# Mutating a minibinder against N-alpha-acetyltransferase 40

The target is N-alpha-acetyltransferase 40 from Bacillota, possibly a single domain of it.

Target sequence: MYLKEVKRIPAKSINQSVKDTRNLKVYLVQDFNPPLLNQIVNFGLNIFGELGMDEWGLVPQIRHGNVFLLKRENKIIGLAILMRDWEDEKKCYLFDYAIAQDLQGRGLGYEFLLIICKELQKQGFEEICLTVDVENKPAIKLYQDKLGFKIVSFSKDEYGKDQDRYIMHLDLDQIEEVLGAAI

Starting minibinder, 65 residues: MKKVTYEEFLEYVEKSNLSEEKKEEIRRWGAYYYNYFKKEGEKEALGMLKALVKFIQRHQKGLII

The target's site combines nonpolar side chains (L51, M83), aromatic rings (W56, W86, F95, Y159) and charges (D54, D96, E158, R165). The binder meets it mainly through helices 2 and 3.

All structures and changes in binding described here are predicted, not measured. Each round mutates the parent sequence, the best design so far, and only improvements are carried forward.

## Round 1: E40->D + H59->Q

Q: Does E40->D + H59->Q improve complementarity with the target?

A: No, predicted binding is about unchanged. In helix 2, the shorter D40 keeps the salt bridge to target R63 and adds a hydrogen bond to target H64. In helix 3, Q59 loses target T131 but preserves packing on Y159 and hydrogen bonding to R165. Both replacements seem to do much the same job as the originals.

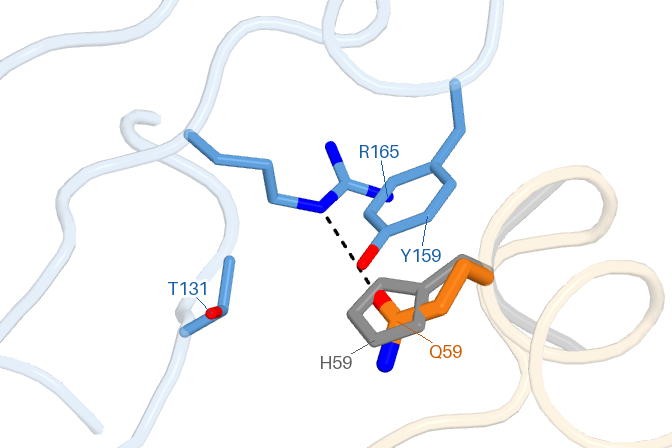
H59->Q, with the old side chain gray, the new one orange, and target T131, Y159 and R165 blue. Throughout, dashed lines are the polar contacts of just the one model drawn; a bond that most other predictions lack is treated as absent in the text.

## Round 2: A51->V

Q: Would the A51->V variant bind better or worse than the parent sequence?

A: Far worse, by prediction. In helix 3, A51 only grazes target M53 and F95, and with valine the binder cannot be placed reliably. There may be no room for a branched side chain, and valine also favors helices less than alanine does.

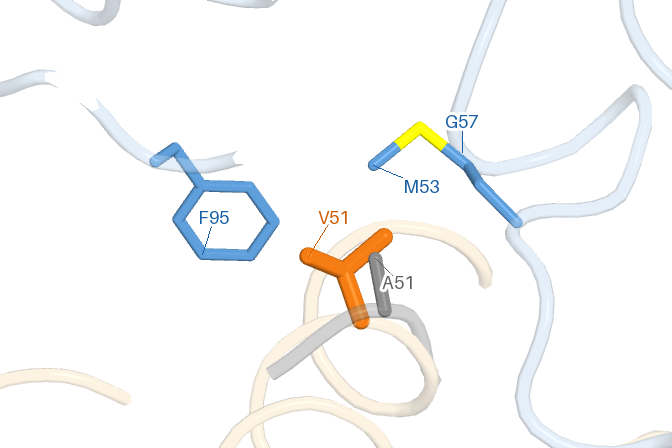
A51->V beside target M53, G57 and F95.

## Round 3: Y33->H + F37->L

Q: Verdict on Y33->H + F37->L?

A: Neutral for predicted binding. In helix 2, H33 keeps target M83 but loses W86, while L37 only brushes target P60 and H64, where phenylalanine packs. Binder W29 gains contact with target M83 and Y93, perhaps offsetting what the smaller side chains give up.

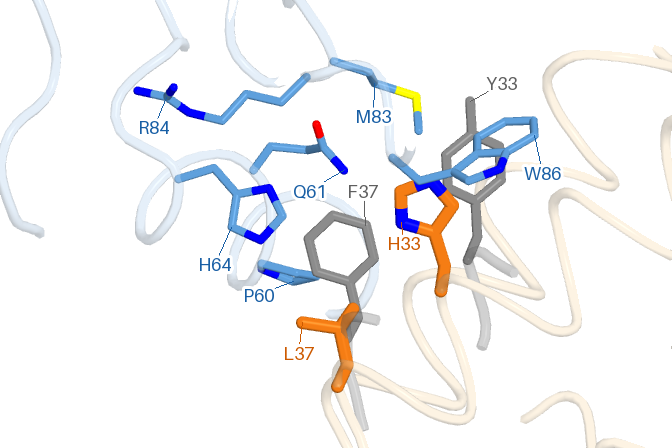
Y33->H + F37->L among target P60, Q61, H64, M83, R84 and W86.

## Round 4: R58->I

Q: Does R58->I improve the fit at the interface?

A: No, predicted binding worsens sharply. From helix 3, R58 lies against target F48 and L51, hydrogen-bonds to the L51 backbone and forms a salt bridge with target D96. Isoleucine can supply neither polar interaction, which probably explains why the variant has no dependable pose.

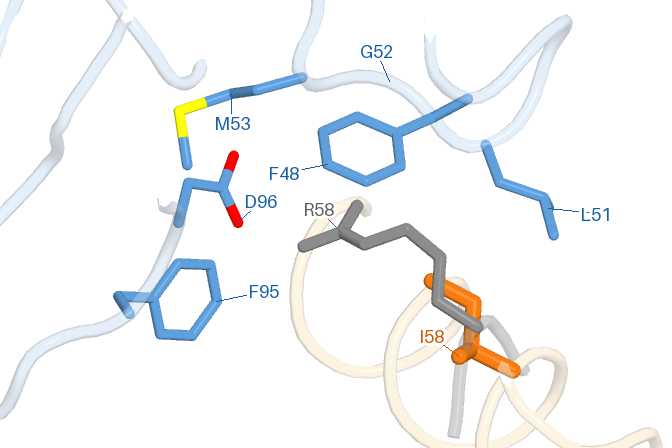
R58->I overlaid on the parent's pose, near target F48, L51 and D96.

## Round 5: K39->R + Q57->S

Q: Would the K39->R + Q57->S variant bind better or worse than the parent sequence?

A: Worse, in the prediction, and its placement is uncertain. K39 in helix 2 has no lasting contact with the target, whereas Q57 in helix 3 rests on target L51. Serine may be too short to do likewise, but the two mutations' effects cannot be separated.

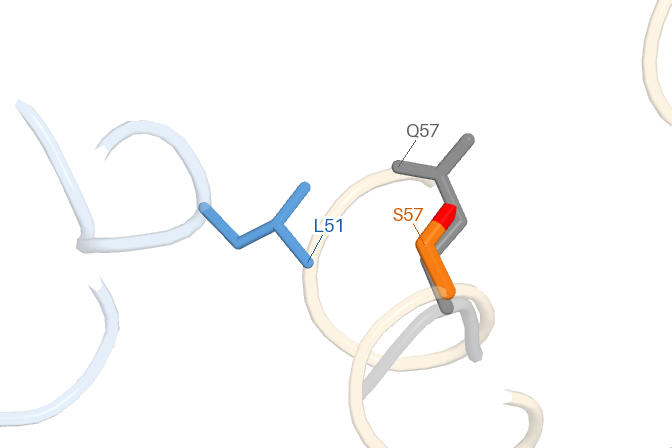
Q57->S next to target L51.

## Round 6: H59->A

Q: Verdict on H59->A?

A: Detrimental to predicted binding. Alanine still touches target Y159 but loses the packing on T131 and the hydrogen bonding to R165. Binder F55 gains contact with target Y159, apparently without making up the loss. Since the tolerated glutamine keeps the R165 bonds, a longer polar side chain seems useful here.

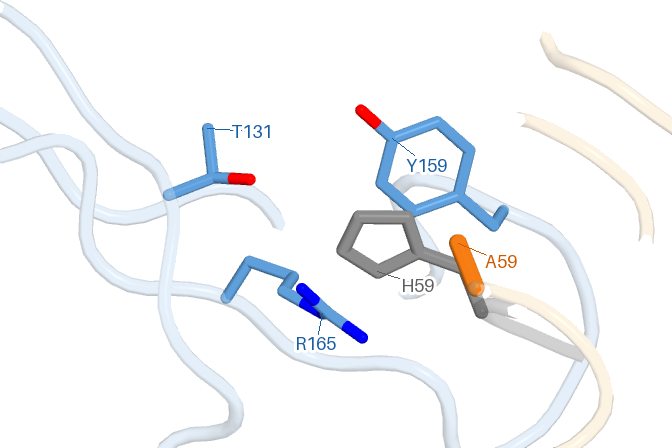
H59->A with target T131, Y159 and R165.

## Round 7: R58->D + I65->V

Q: Does R58->D + I65->V make the interface more complementary?

A: No, modelled binding is far worse, with no trustworthy pose. Aspartate puts a negative charge where arginine pairs with target D96, and valine shortens the terminal residue that lies against target Y97 and Y143. Given round 4, losing arginine could suffice, although V65 may contribute.

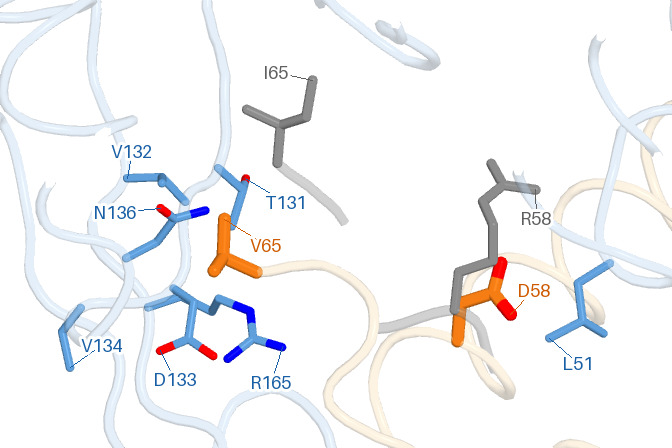
R58->D + I65->V overlaid on the parent's pose, with target L51, T131, D133, N136 and R165.

## Round 8: Y32->G

Q: Would the Y32->G variant bind better or worse than the parent sequence?

A: Better, by prediction, so G32 joins the parent sequence. In helix 2, Y32 packs against target W86 and hydrogen-bonds to its backbone, while glycine hardly reaches it. Binder Y36 now meets W86 instead, and binder I65 loses target Y143. Removing one ring may let another settle against the tryptophan, but the contacts do not fully explain the gain.

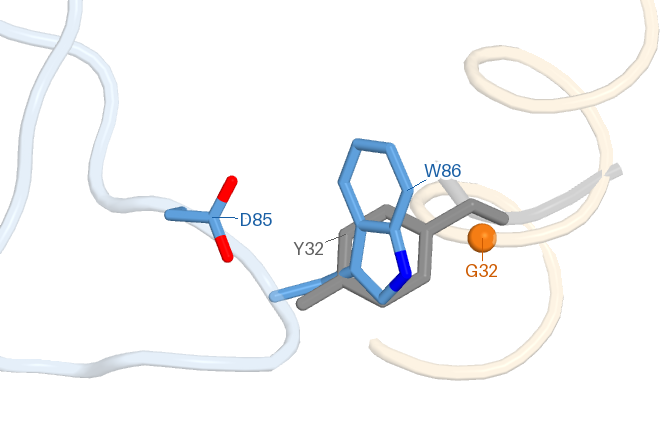
Y32->G beside target D85 and W86.

## Round 9: Y33->L

Q: Verdict on Y33->L?

A: Neutral, with about the same binding expected. Leucine keeps the packing on target M83 and W86 but drops tyrosine's hydrogen bond to the target R84 backbone. Elsewhere, binder H59 gains packing on target R165. Nonpolar bulk appears sufficient at position 33.

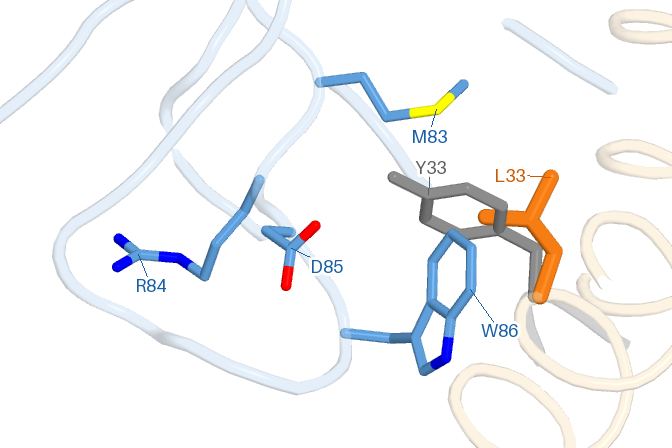
Y33->L with target M83, R84, D85 and W86.

## Round 10: M48->F

Q: Does M48->F improve complementarity with the target?

A: Yes, predicted binding improves, and the mutation is kept. In helix 3, methionine contacts target P60, Q61 and M83, whereas phenylalanine contacts M83 and F95. Binder W29 also reaches target F95, and binder K3 meets target W56. A rigid ring plausibly suits this nonpolar patch better than a flexible chain, helping an aromatic cluster form across the interface.

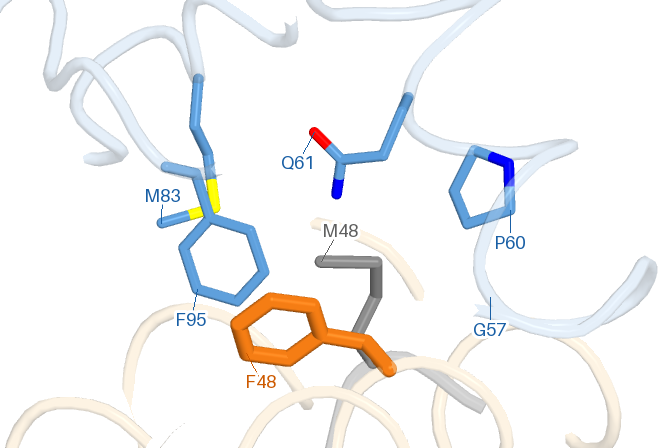
M48->F among target G57, P60, Q61, M83 and F95.

## Round 11: L52->V

Q: Would the L52->V variant bind better or worse than the parent sequence?

A: Far worse, as computed. Either residue only skims target F95 from helix 3, so direct contact does not explain the drop. Binder W29 loses target M83 and W86, and binder K3 loses target W56, although binder F55 and I65 gain target Y159 and L94, respectively. Leucine may brace the helices that present these side chains.

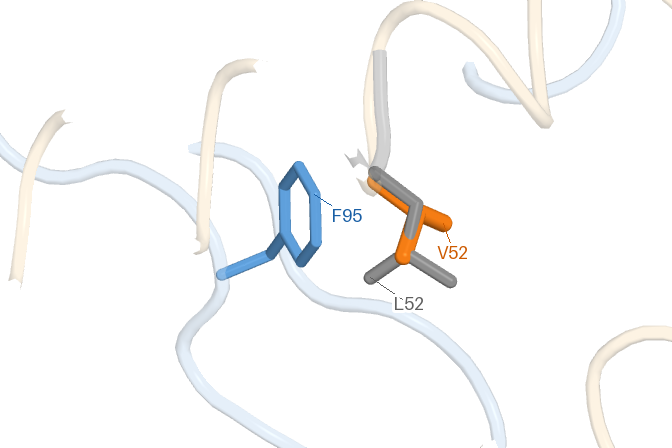
L52->V near target F95.

## Round 12: I56->V + R58->Y

Q: Verdict on I56->V + R58->Y?

A: Strongly detrimental to predicted binding, with no well-defined pose. In helix 3, valine trims a side chain that rests on target Y159, while tyrosine lacks the charge to pair with target D96. Neither mutation is isolated, but the result again suggests that bulk cannot replace arginine at position 58.

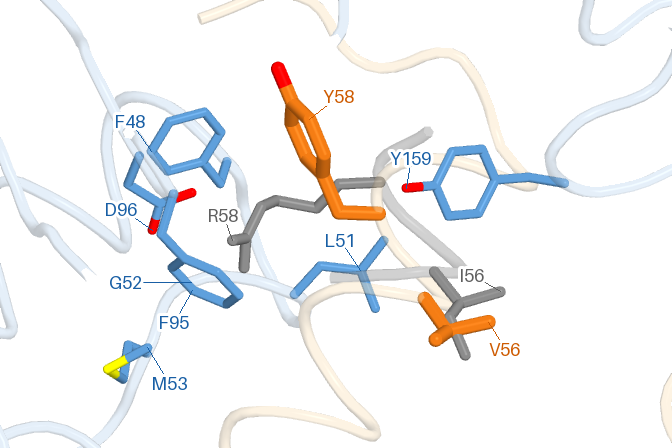
I56->V + R58->Y with target F48, L51, F95, D96 and Y159.

## Round 13: K43->S + F55->Y

Q: Does K43->S + F55->Y improve the fit at the interface?

A: No, expected binding falls steeply. In helix 3, S43 gives up lysine's contact with target W56, and Y55 keeps target F95 but loses Y93. Binder W29 also leaves target M83, and binder F48 leaves target F95. The added hydroxyl may disturb the nonpolar cluster, though the lost lysine could matter too.

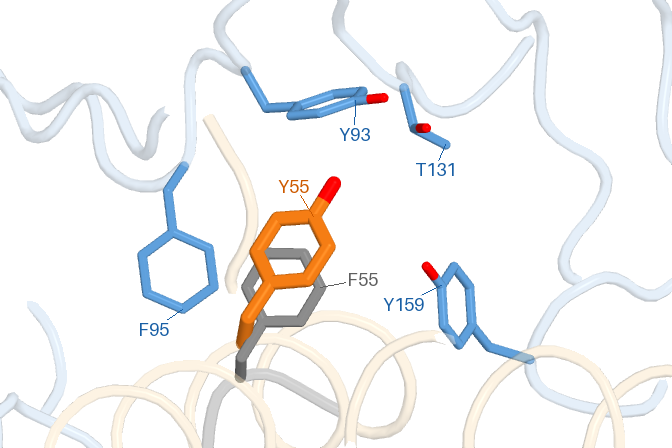
F55->Y among target Y93, F95, T131 and Y159.

## Round 14: E25->P + Y33->P

Q: Would the E25->P + Y33->P variant bind better or worse than the parent sequence?

A: Far worse, by prediction, and no reliable arrangement emerges. Binder E25 sits near the like-charged target E158, while binder Y33 lies along target M83 through W86 and bonds to the R84 backbone. Proline lacks the amide hydrogen a helix needs, so the pair probably distorts helix 2, outweighing any relief of repulsion.

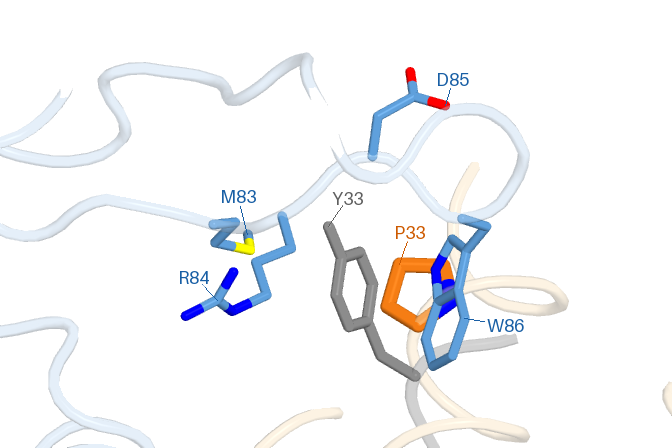
Y33->P beside target M83, R84, D85 and W86.

## Round 15: K3->H + L18->I

Q: Verdict on K3->H + L18->I?

A: Beneficial for predicted binding, and both enter the parent sequence. These loop positions keep their partners, H3 on target W56 and I18 on target Y159. Nearby, binder N17 and S19 gain backbone-to-backbone hydrogen bonds with target G160 and E158, respectively. S19 also packs against E158, and binder E25 no longer sits close to that acid.

Binder W29 loses target W86, and binder Y33 loses its bond to target R84. A better-seated loop may outweigh these losses, but neither mutation can be credited alone.

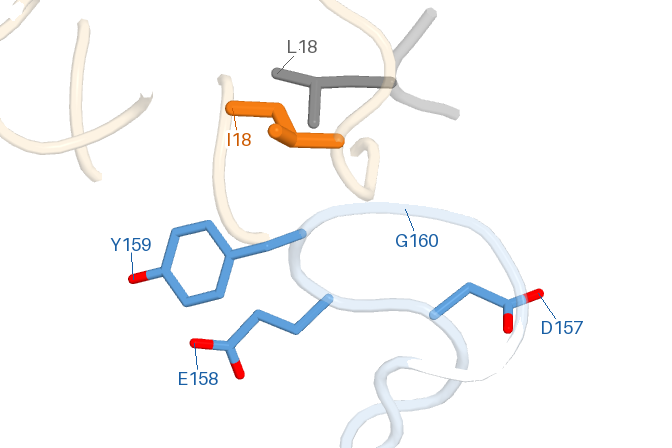
L18->I alongside target D157, E158, Y159 and G160.

## Round 16: F55->I

Q: Does F55->I make the interface more complementary?

A: No, predicted binding worsens greatly. Phenylalanine spans target F95 and Y159, while isoleucine reaches only F95. Binder K22 loses its hydrogen bonds to target Y93 and Y159, binder R28 leaves target E87, and binder E25 again approaches target E158. Hydrogen bonds gained from binder Y33 to the target R84 backbone and from binder Y36 to target H64 do not compensate. Together with round 13, this suggests a preference for a plain aromatic ring.

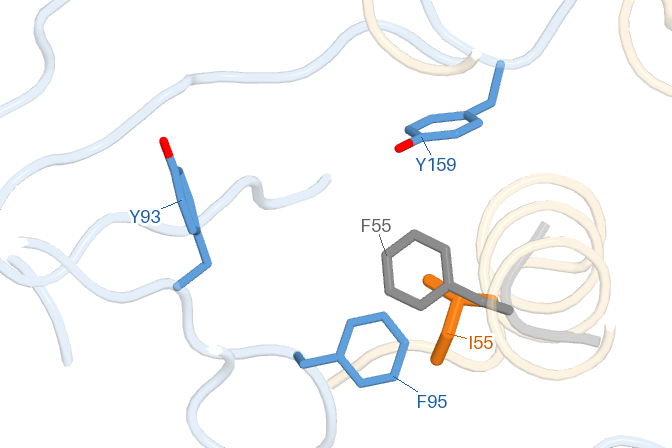
F55->I with target Y93, F95 and Y159.

## The resulting design

The best design carries K3->H + L18->I + Y32->G + M48->F. It is predicted to bind far better than the start, and its interface is modelled with confidence.

Final sequence: MKHVTYEEFLEYVEKSNISEEKKEEIRRWGAGYYNYFKKEGEKEALGFLKALVKFIQRHQKGLII

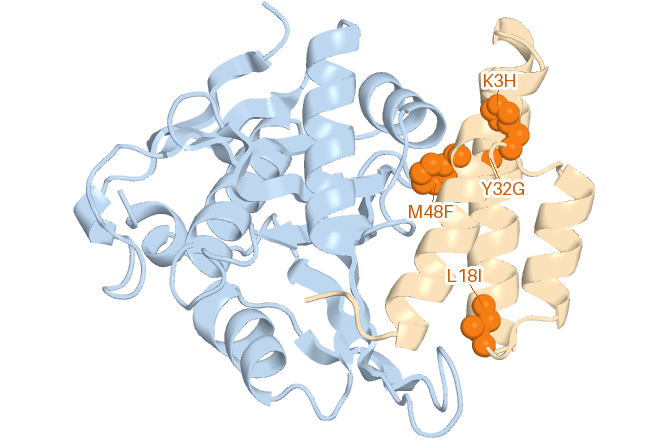
The final complex, with the target pale blue, the binder pale orange and side chains that differ from the start as orange spheres.

## What this target wants from a binder

The predictions favor an interface built on binder helix 3: arginine at 58 to pair with target D96 and the L51 backbone, and phenylalanines at 48 and 55 against target F95. They prefer small alanine at 51 and leucine at 52 to valine. At 59, histidine or glutamine looks preferable to alanine, although the final model lacks the bonds to target R165.

On helix 2, they favor glycine over tyrosine at 32 and accept tyrosine, leucine or, alongside L37, histidine at 33. In the loops, they favor H3 and I18 together, with backbone bonding on either side of target Y159.

They argue against replacing binder R58, putting beta-branched residues at 51, 52 or 55, and introducing prolines into helix 2.